The target is a DUF4160 domain-containing protein from Actinomycetota, possibly one domain of a longer chain. The site combined a patch of beta strands with the N-terminus and neighboring loops, and the binder was a nanobody (VHH) of 121 residues.

Target sequence: MPVISMFFGIIITMNAGDHVPPHVHARYQGHEAAFTFDGRTLKGDLPRKQRTLVEAWILLHAEELEADWELARNLEHPFRIDPLR

Starting nanobody: ELQLVESGGGLVQAGGSLTVSCAASGSGFRILGMGWSRQAPGKERELVAEIYEQGYIEYADTVKGRFTISRDNAKNTLYLQMNSLKPEDTAMYYCAAHAEEYWTGDYIEYWGQGTQVTVSG

Predicted complex (target, then binder):
């Protein structure tokens, strides 16, 4: 899965799937979770602090995430999105 | 592929100091971050420290103030300076790297084989 952002020890990746809503994966210290672009956890878990940071980042970048998802669906490389602060 | 080789483990008395090293070699990857994890017998592996390319550093609460992570970019080597060692610091210490493959941009995680640190007393 391509890396699209990284902040505060969190690595964000994206891979478009056939039968799932648009989402990103976040990895932190052996934890992994998938989030929809409205900030809801789709699968997995993160510690509370990191979940809150990812949710805030998603809210700030929702339009860029939708653009990246369209690129990934078309088998194109998603672009990097600015990190949280 | 990226290879990680740890060294510098050994036996040390409680209150002593030790430095472990991790040499990274290979091509075709951008290293986003590197870190140390440890696993004691019968315990789950736990993160000790991480350092990221932007300079962000994080420590486990159990080692804050005693351990210092650093990286020599010229030698592509990660260090962990461990001071005021305690018997509970006894573990296998693993180097890990968060990497991005140049061609695909894919996230890949690499692990070394580990180096044993034993703290007596």
């Amino acid at each position: 899965m391509p890396v699209i952002s990284m902040f505060f020890g969190i690595i964000i990746t994206m891979n478009a799937g056939d039968h799932v809503p648009p989402h990103v994966h976040a990895r932190y210290q052996g934890h992994e979770a998938a989030f929809t672009f409205d900030g809801r956890t789709l699968k997995g878990d993160l510690p509370r602090k990191q979940r809150t940071l990812v949710e805030a980042w998603i809210l700030l970048h929702a339009e860029e995430l939708e653009a990246d998802w369209e690129l990934a669906r078309n088998l194109e490389h998603p672009f990097r999105i600015d990190p949280l602060r | 592929e990226l290879q990680l080789v740890e060294s510098g483990g050994g036996l040390v008395q409680a209150g002593g100091s030790l430095t472990v090293s991790c040499a990274a070699s290979g091509s075709g990857f951008r290293i986003l971050g590197m870190g140390w994890s440890r696993q004691a017998p019968g315990k789950e592996r736990e993160l000790v420290a991480e350092i990221y390319e932007q300079g962000y550093i994080e420590y486990a609460d159990t080692v804050k103030g005693r351990f210092t992570i650093s990286r020599d970019n010229a030698k592509n080597t990660l260090y962990l300076q461990m001071n005021s060692l305690k018997p509970e610091d006894t573990a296998m210490y693993y180097c890990a790297a968060h990497a991005e493959e140049y061609w695909t941009g894919d996230y890949i995680e690499y692990w070394g084989q580990g180096t044993q640190v034993t703290v007596s007393g």

Structures and outcomes alike were computed: a prediction model, not an assay, judged each interface. Residues are numbered sequentially along each chain, not by an antibody scheme.

In the starting model, the nanobody's CDR2 lay against the target's M6, F8 and G9 and reached across to its Y28 and Q29. CDR3 ran along the target's N-terminus, pairing backbone to backbone with M1 and V3, and also met the target's I11, R27, H77 and R80. Each variant was made from the best design so far and compared with it.

For the binder carrying L32Y, the predicted association with the target was strongly disfavored relative to the starting design. L32, in CDR1, had rested against the target's V3 and M6, a nonpolar pair well matched to leucine. With tyrosine, the model could not place the nanobody reliably. A larger, stiffer side chain with a polar tip may have been hard to fit there.

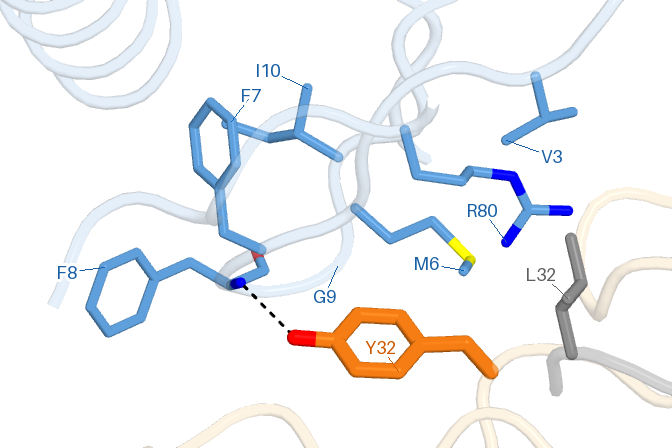
L32Y beside the target's V3, M6 and their neighbors, with the old side chain in gray, the new one in orange and target residues in blue. Dashes in these pictures mark polar contacts in a single prediction; the text goes by what most predictions agree on, which may be fewer bonds.

Scoring D106W suggested poorer predicted binding to the target. The CDR3 aspartate had sat against the target's M1, and tryptophan reached both M1 and P2. Covering more of the target did not pay off, perhaps because a small, charged residue suited the end of the target chain better than a bulky ring.

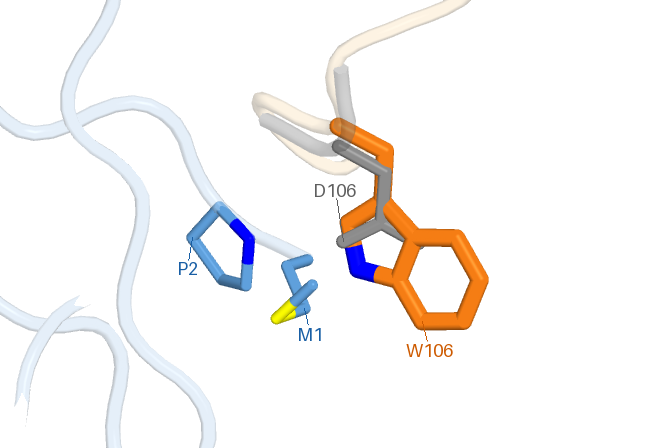
D106W next to the target's M1 and P2.

The computed effect of R30Y/Q54L on binding was severely detrimental. R30, in CDR1, had been close to the target's R80, another positive charge, while Q54 in CDR2 only grazed the target's M6. Removing a repulsion and offering methionine a nonpolar neighbor both look reasonable on paper, yet no dependable complex emerged. The earlier contacts did not explain this, and neither change could be blamed alone.

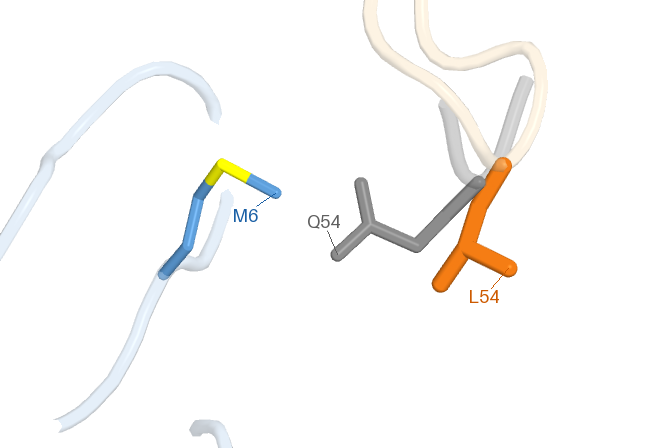
Q54L near the target's M6, with the variant laid onto the earlier design's pose.

D106Y/Y107M was predicted to be a strongly affinity-reducing pair of changes. In CDR3, D106 had touched the target's M1, and Y107 had made a backbone hydrogen bond to that same residue while its side chain lay against the target's V3, I11 and R27. The variant had no trustworthy placement. Flexible methionine may have been a poor substitute for a flat ring, although losing the aspartate could also have contributed.

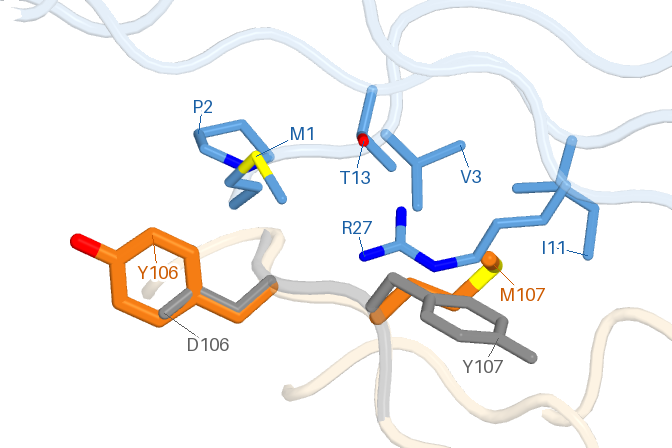
D106Y/Y107M laid onto the earlier design's pose, among the target's M1, P2, V3, I11, T13 and R27.

With D106L, the modelled interface was likely much worse than that of the best design so far. Leucine is close to aspartate in size and might seem a natural partner for the target's M1, but the model no longer settled on a binding arrangement. Together with the tryptophan result, this suggested that the aspartate's charge or polarity mattered more than added nonpolar surface.

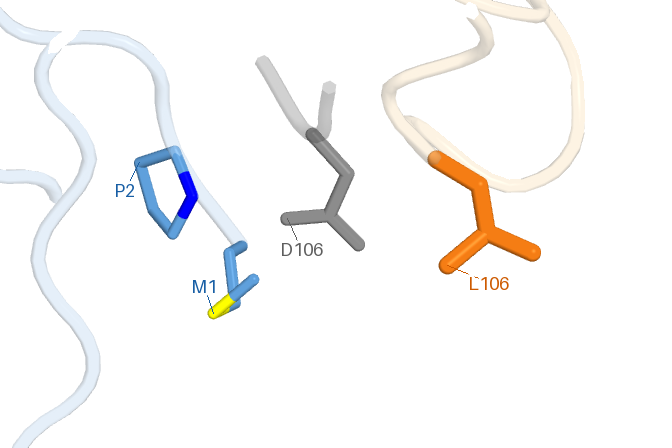
D106L alongside the target's M1 and P2.

Once Q54M/T104I was made, the binder was expected to bind the target far worse. Q54 had been at the fringe of the target's M6, and T104 in CDR3 had hydrogen bonded to the target's H77 through its backbone. Isoleucine could in principle keep such a bond, but a side chain also influences the shape of its loop. The new complex was too uncertain to show what either change did.

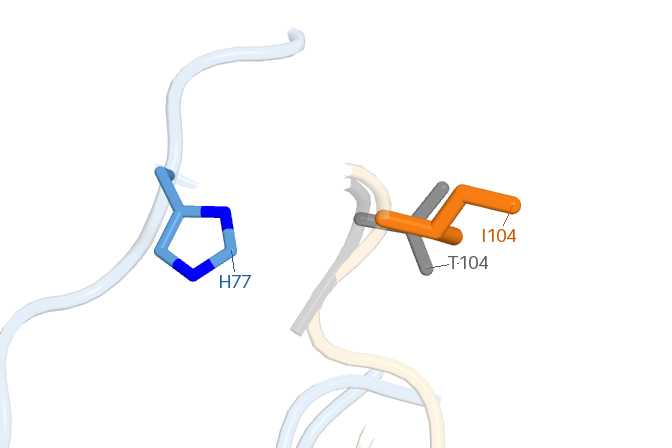
T104I by the target's H77, with the variant superimposed on the earlier design's pose.

For the binder carrying Y107W, association was heavily disfavored in the prediction. Tryptophan kept an aromatic ring where tyrosine had met the target's V3, I11 and R27, but the nanobody lost its well-defined position. Being aromatic was apparently not enough, and the fit may have depended on tyrosine's dimensions or its hydroxyl.

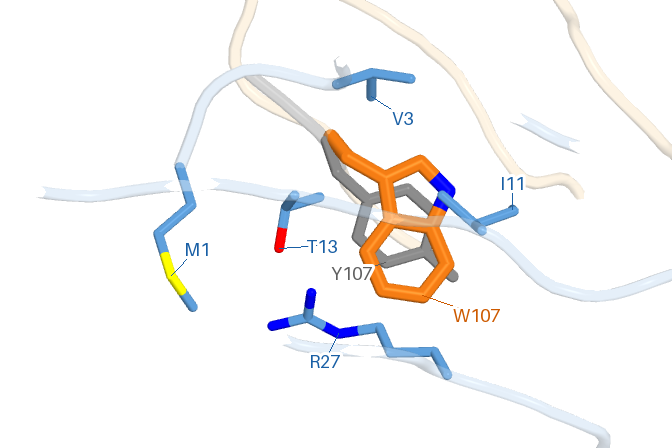
Y107W laid onto the earlier design's pose, with the target's M1, V3, I11, T13 and R27.

Scoring Y107S pointed to much poorer predicted binding. Serine offered a hydroxyl on a side chain far too short to span the target's V3, I11 and R27, and the model found no convincing complex. Since both a larger and a smaller residue had fared badly, tyrosine's particular shape seemed important. The starting design remained the best design so far.

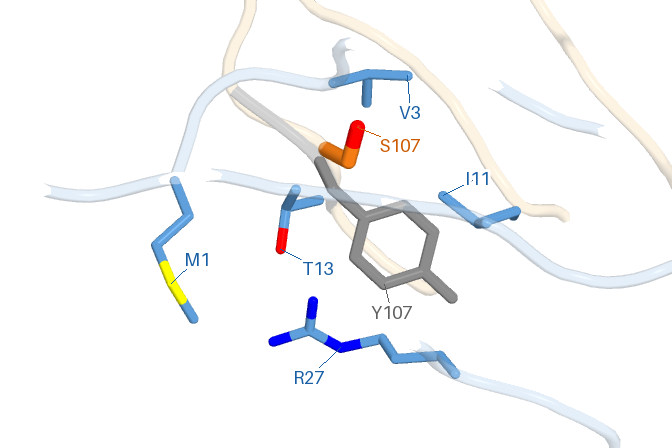
Y107S superimposed on the earlier design's pose, near the target's M1, V3, I11, T13 and R27.

The modelled effect of Q54D/G105W on binding was favorable. G105 in CDR3 had held the target's V3 through a hydrogen bond between backbones. Tryptophan kept that bond and laid its rings against the target's P2, H77 and F79, all ring-bearing residues that make good partners for a broad aromatic face. In CDR2, D54 only brushed the target's M6 and F7.

Some packing was lost elsewhere, as the binder's L32, E58 and E100 drew away from the target's M6, Y28 and V3, respectively. The new contacts made tryptophan a plausible source of the gain, but neither change was tested alone. Both were carried forward in the new best design so far.

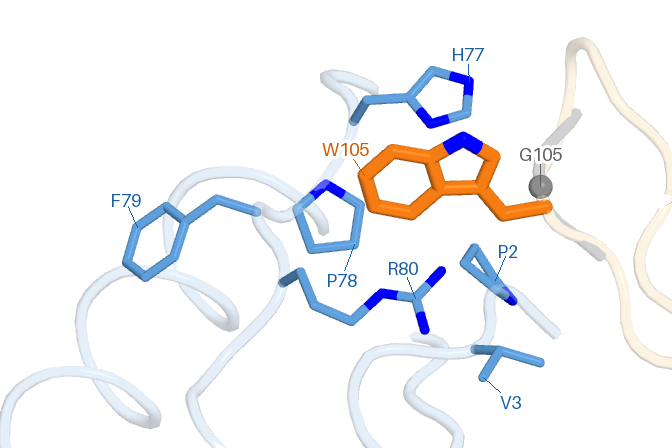
G105W among the target's P2, V3 and the stretch from H77 to R80.

W105Y/D106S was computed to reduce affinity sharply. Tyrosine at binder position 105 preserved the backbone bond to the target's V3 and the contact with P2, but no longer lay against H77 or F79. D106, which now hydrogen bonded to the backbone of the target's M1, became a serine that scarcely reached M1 or P2. Either loss, or both, could have accounted for the decline.

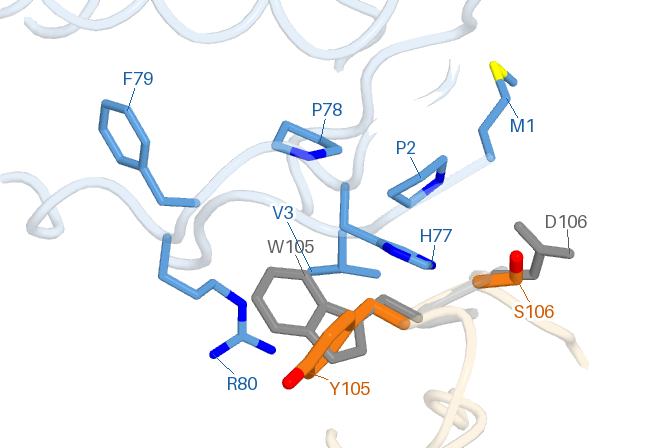
W105Y/D106S with the target's M1 to V3 and H77 to R80.

With Y56R, the predicted interface was likely about equal to that of the best design so far. The CDR2 tyrosine had covered the target's F8 and G9. Arginine instead hydrogen bonded to the backbone of the target's M6 and leaned on its P83, and the nanobody shifted.

In the new position, the binder's L32 regained the target's M6, and its S37 and E44 formed hydrogen bonds to the target's Q29 and H31. Meanwhile the binder's L47, Y52 and E58 lost their respective contacts with the target's Q29, G9 and Y28. These gains and losses seemed to cancel, and Y56 was kept.

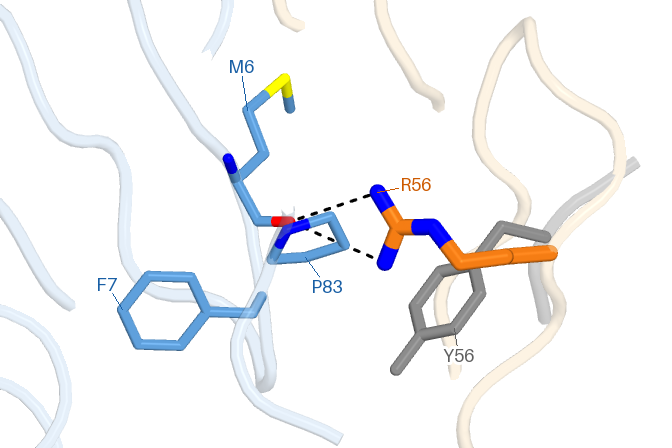
Y56R with the target's M6, F7 and P83, the old binder laid onto the new pose.

Once T104L was made, the binder was expected to bind far worse. By this stage T104 made only glancing contact with the target's P2 and H77, and leucine did the same, while the binder's E100 recovered its packing against the target's V3. These contacts did not explain so large a drop. One possibility is that the small, polar threonine helped CDR3 hold its shape.

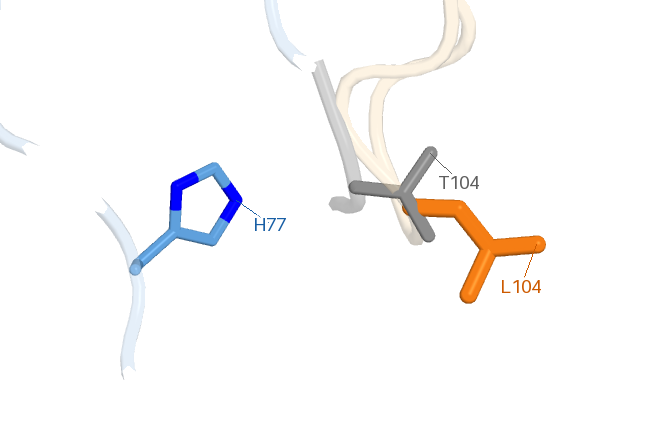
T104L beside the target's H77.

For the binder carrying Y52F, the predicted association was favored over the best design so far. Y52 in CDR2 had nestled against the target's M6 and G9 and hydrogen bonded to the backbone of G9. Phenylalanine gave up that bond and kept both packing contacts. A hydroxyl must shed water to enter an interface, and here its bond may not have repaid the cost. Y52F was carried forward with Q54D/G105W.

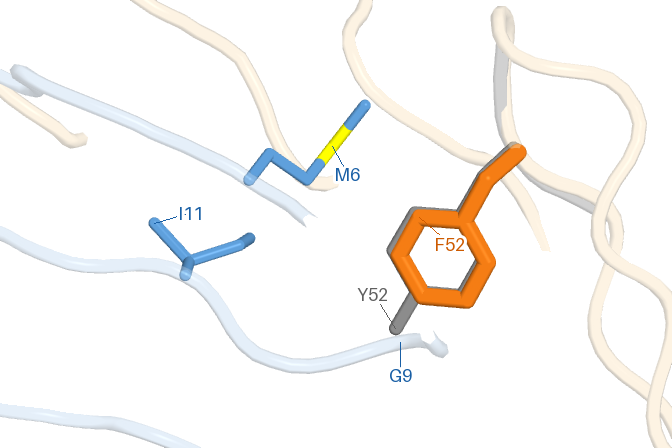
Y52F with the target's M6, G9 and I11.

Scoring T104M/Y107R suggested a steep fall in predicted binding. Methionine replaced a threonine at the margin of the target's P2 and H77, while arginine replaced the ring lying on the target's V3, I11 and R27. The model gave no reliable arrangement. A positive charge near the target's R27 could have been unwelcome, though both binder positions had already been sensitive to uncharged replacements.

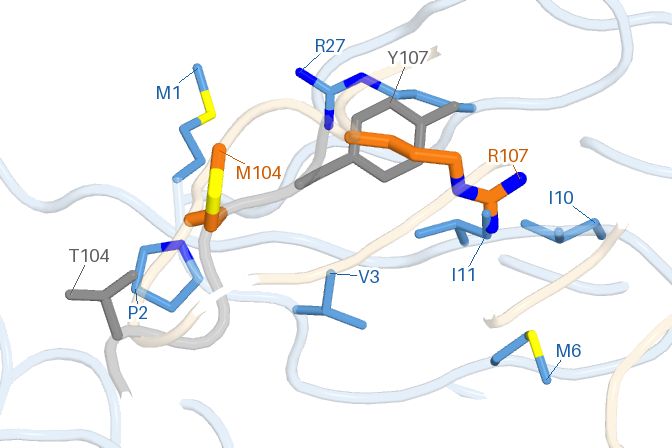
T104M/Y107R laid onto the earlier design's pose, with target residues including M1, P2, V3, I11 and R27.

The predicted effect of Y107I on binding was highly detrimental. Isoleucine still touched the target's V3 and R27, but lost I11 and the backbone bond to M1. The disturbance spread along CDR3: H98 left the target's I11, and W103 and W105 lost their backbone hydrogen bonds to the target's H77 and V3.

New contacts from the binder's L32 to the target's M6 and I11, and from its E100 to the backbone of the target's V3, did not compensate. The tyrosine thus appeared to position the whole loop, which would fit the poor showing of every replacement tried there.

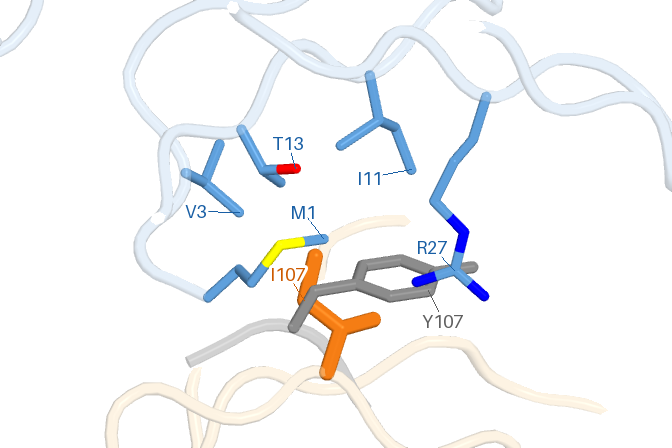
Y107I among the target's M1, V3, I11, T13 and R27.

E50P/F52L was modelled as a strongly affinity-reducing variant. In CDR2, E50 had only skimmed the target's Q29, while F52 had lain against the target's M6 and G9. The nanobody could not be placed with confidence afterward. Proline restricts the backbone and removes a hydrogen bond donor, and leucine lacks a flat face, so either change might have unsettled this side of the interface.

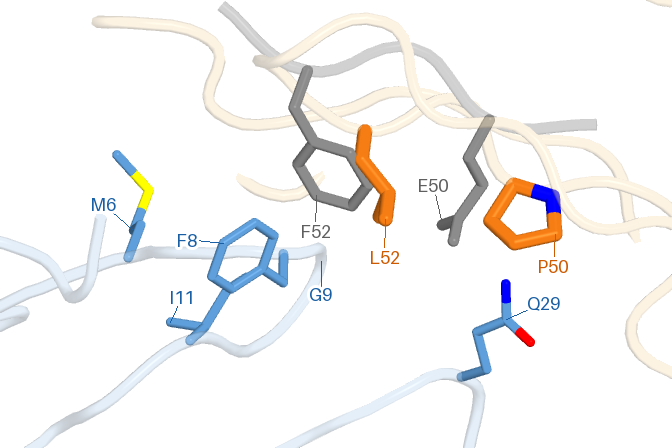
E50P/F52L with the target's M6, F8, G9, I11 and Q29.

Once D54F/W103S was made, the binder was expected to bind the target much worse. In the best design so far, D54 rested against the target's M6, and W103 in CDR3 bonded through its backbone to the target's H77. The variant yielded no credible complex. Removing a large tryptophan may have deprived CDR3 of support, or phenylalanine may have fitted poorly in CDR2, but the two effects could not be separated.

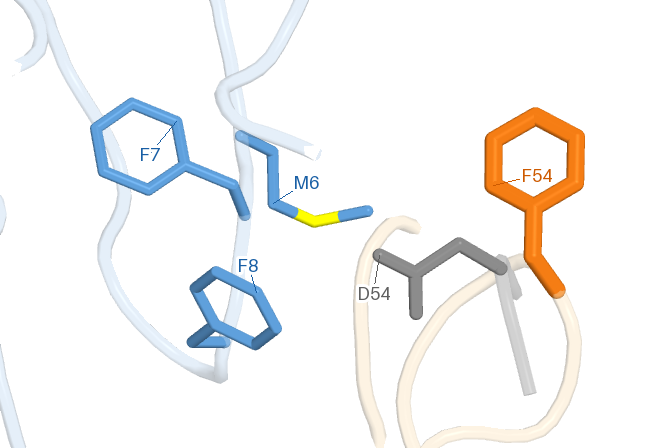
D54F near the target's M6, F7 and F8, with the variant laid onto the earlier design's pose.

The best design overall was Y52F/Q54D/G105W. It was predicted to bind far better than the starting nanobody, and its interface was modelled with confidence.

Final nanobody: ELQLVESGGGLVQAGGSLTVSCAASGSGFRILGMGWSRQAPGKERELVAEIFEDGYIEYADTVKGRFTISRDNAKNTLYLQMNSLKPEDTAMYYCAAHAEEYWTWDYIEYWGQGTQVTVSG

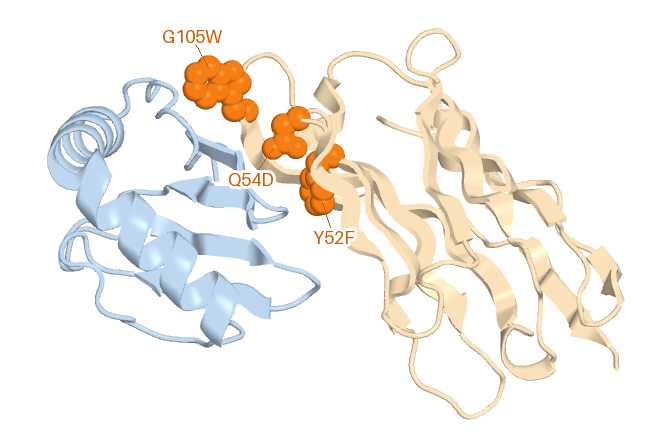
The whole final complex, with the target in pale blue, the binder in pale orange and the side chains changed by Y52F/Q54D/G105W as orange spheres.

For this target, the predictions favored a CDR3 held along the N-terminus by backbone hydrogen bonds, with an aromatic residue on either side of an aspartate. Tryptophan at binder position 105 covered the target's P2, H77, F79 and R80 in the final model, aspartate at 106 bonded to the backbone of the target's M1, and tyrosine at 107 spanned the target's V3, I11 and R27. In CDR2, they favored phenylalanine at 52 against the target's M6 and G9, with aspartate at 54 also beside M6, although its own contribution was never isolated. The binder's L32 supplied a compact nonpolar contact with the target's V3, and binder position 56 accepted tyrosine or arginine. Contacts retained but untested included the binder's E58 with the target's Y28 and Q29, its H98 with the target's I11, and its E100 in a salt bridge with the target's R80.

The predictions argued against replacing the binder's Y107, putting tyrosine at 32, or trading T104 or D106 for hydrophobic residues. Hydrophobic residues at binder position 54 also fared badly, though always alongside another change. What they favored was a ring of suitable size at each of a few positions, with the small polar residues of CDR3 and its backbone bonds to the target left intact.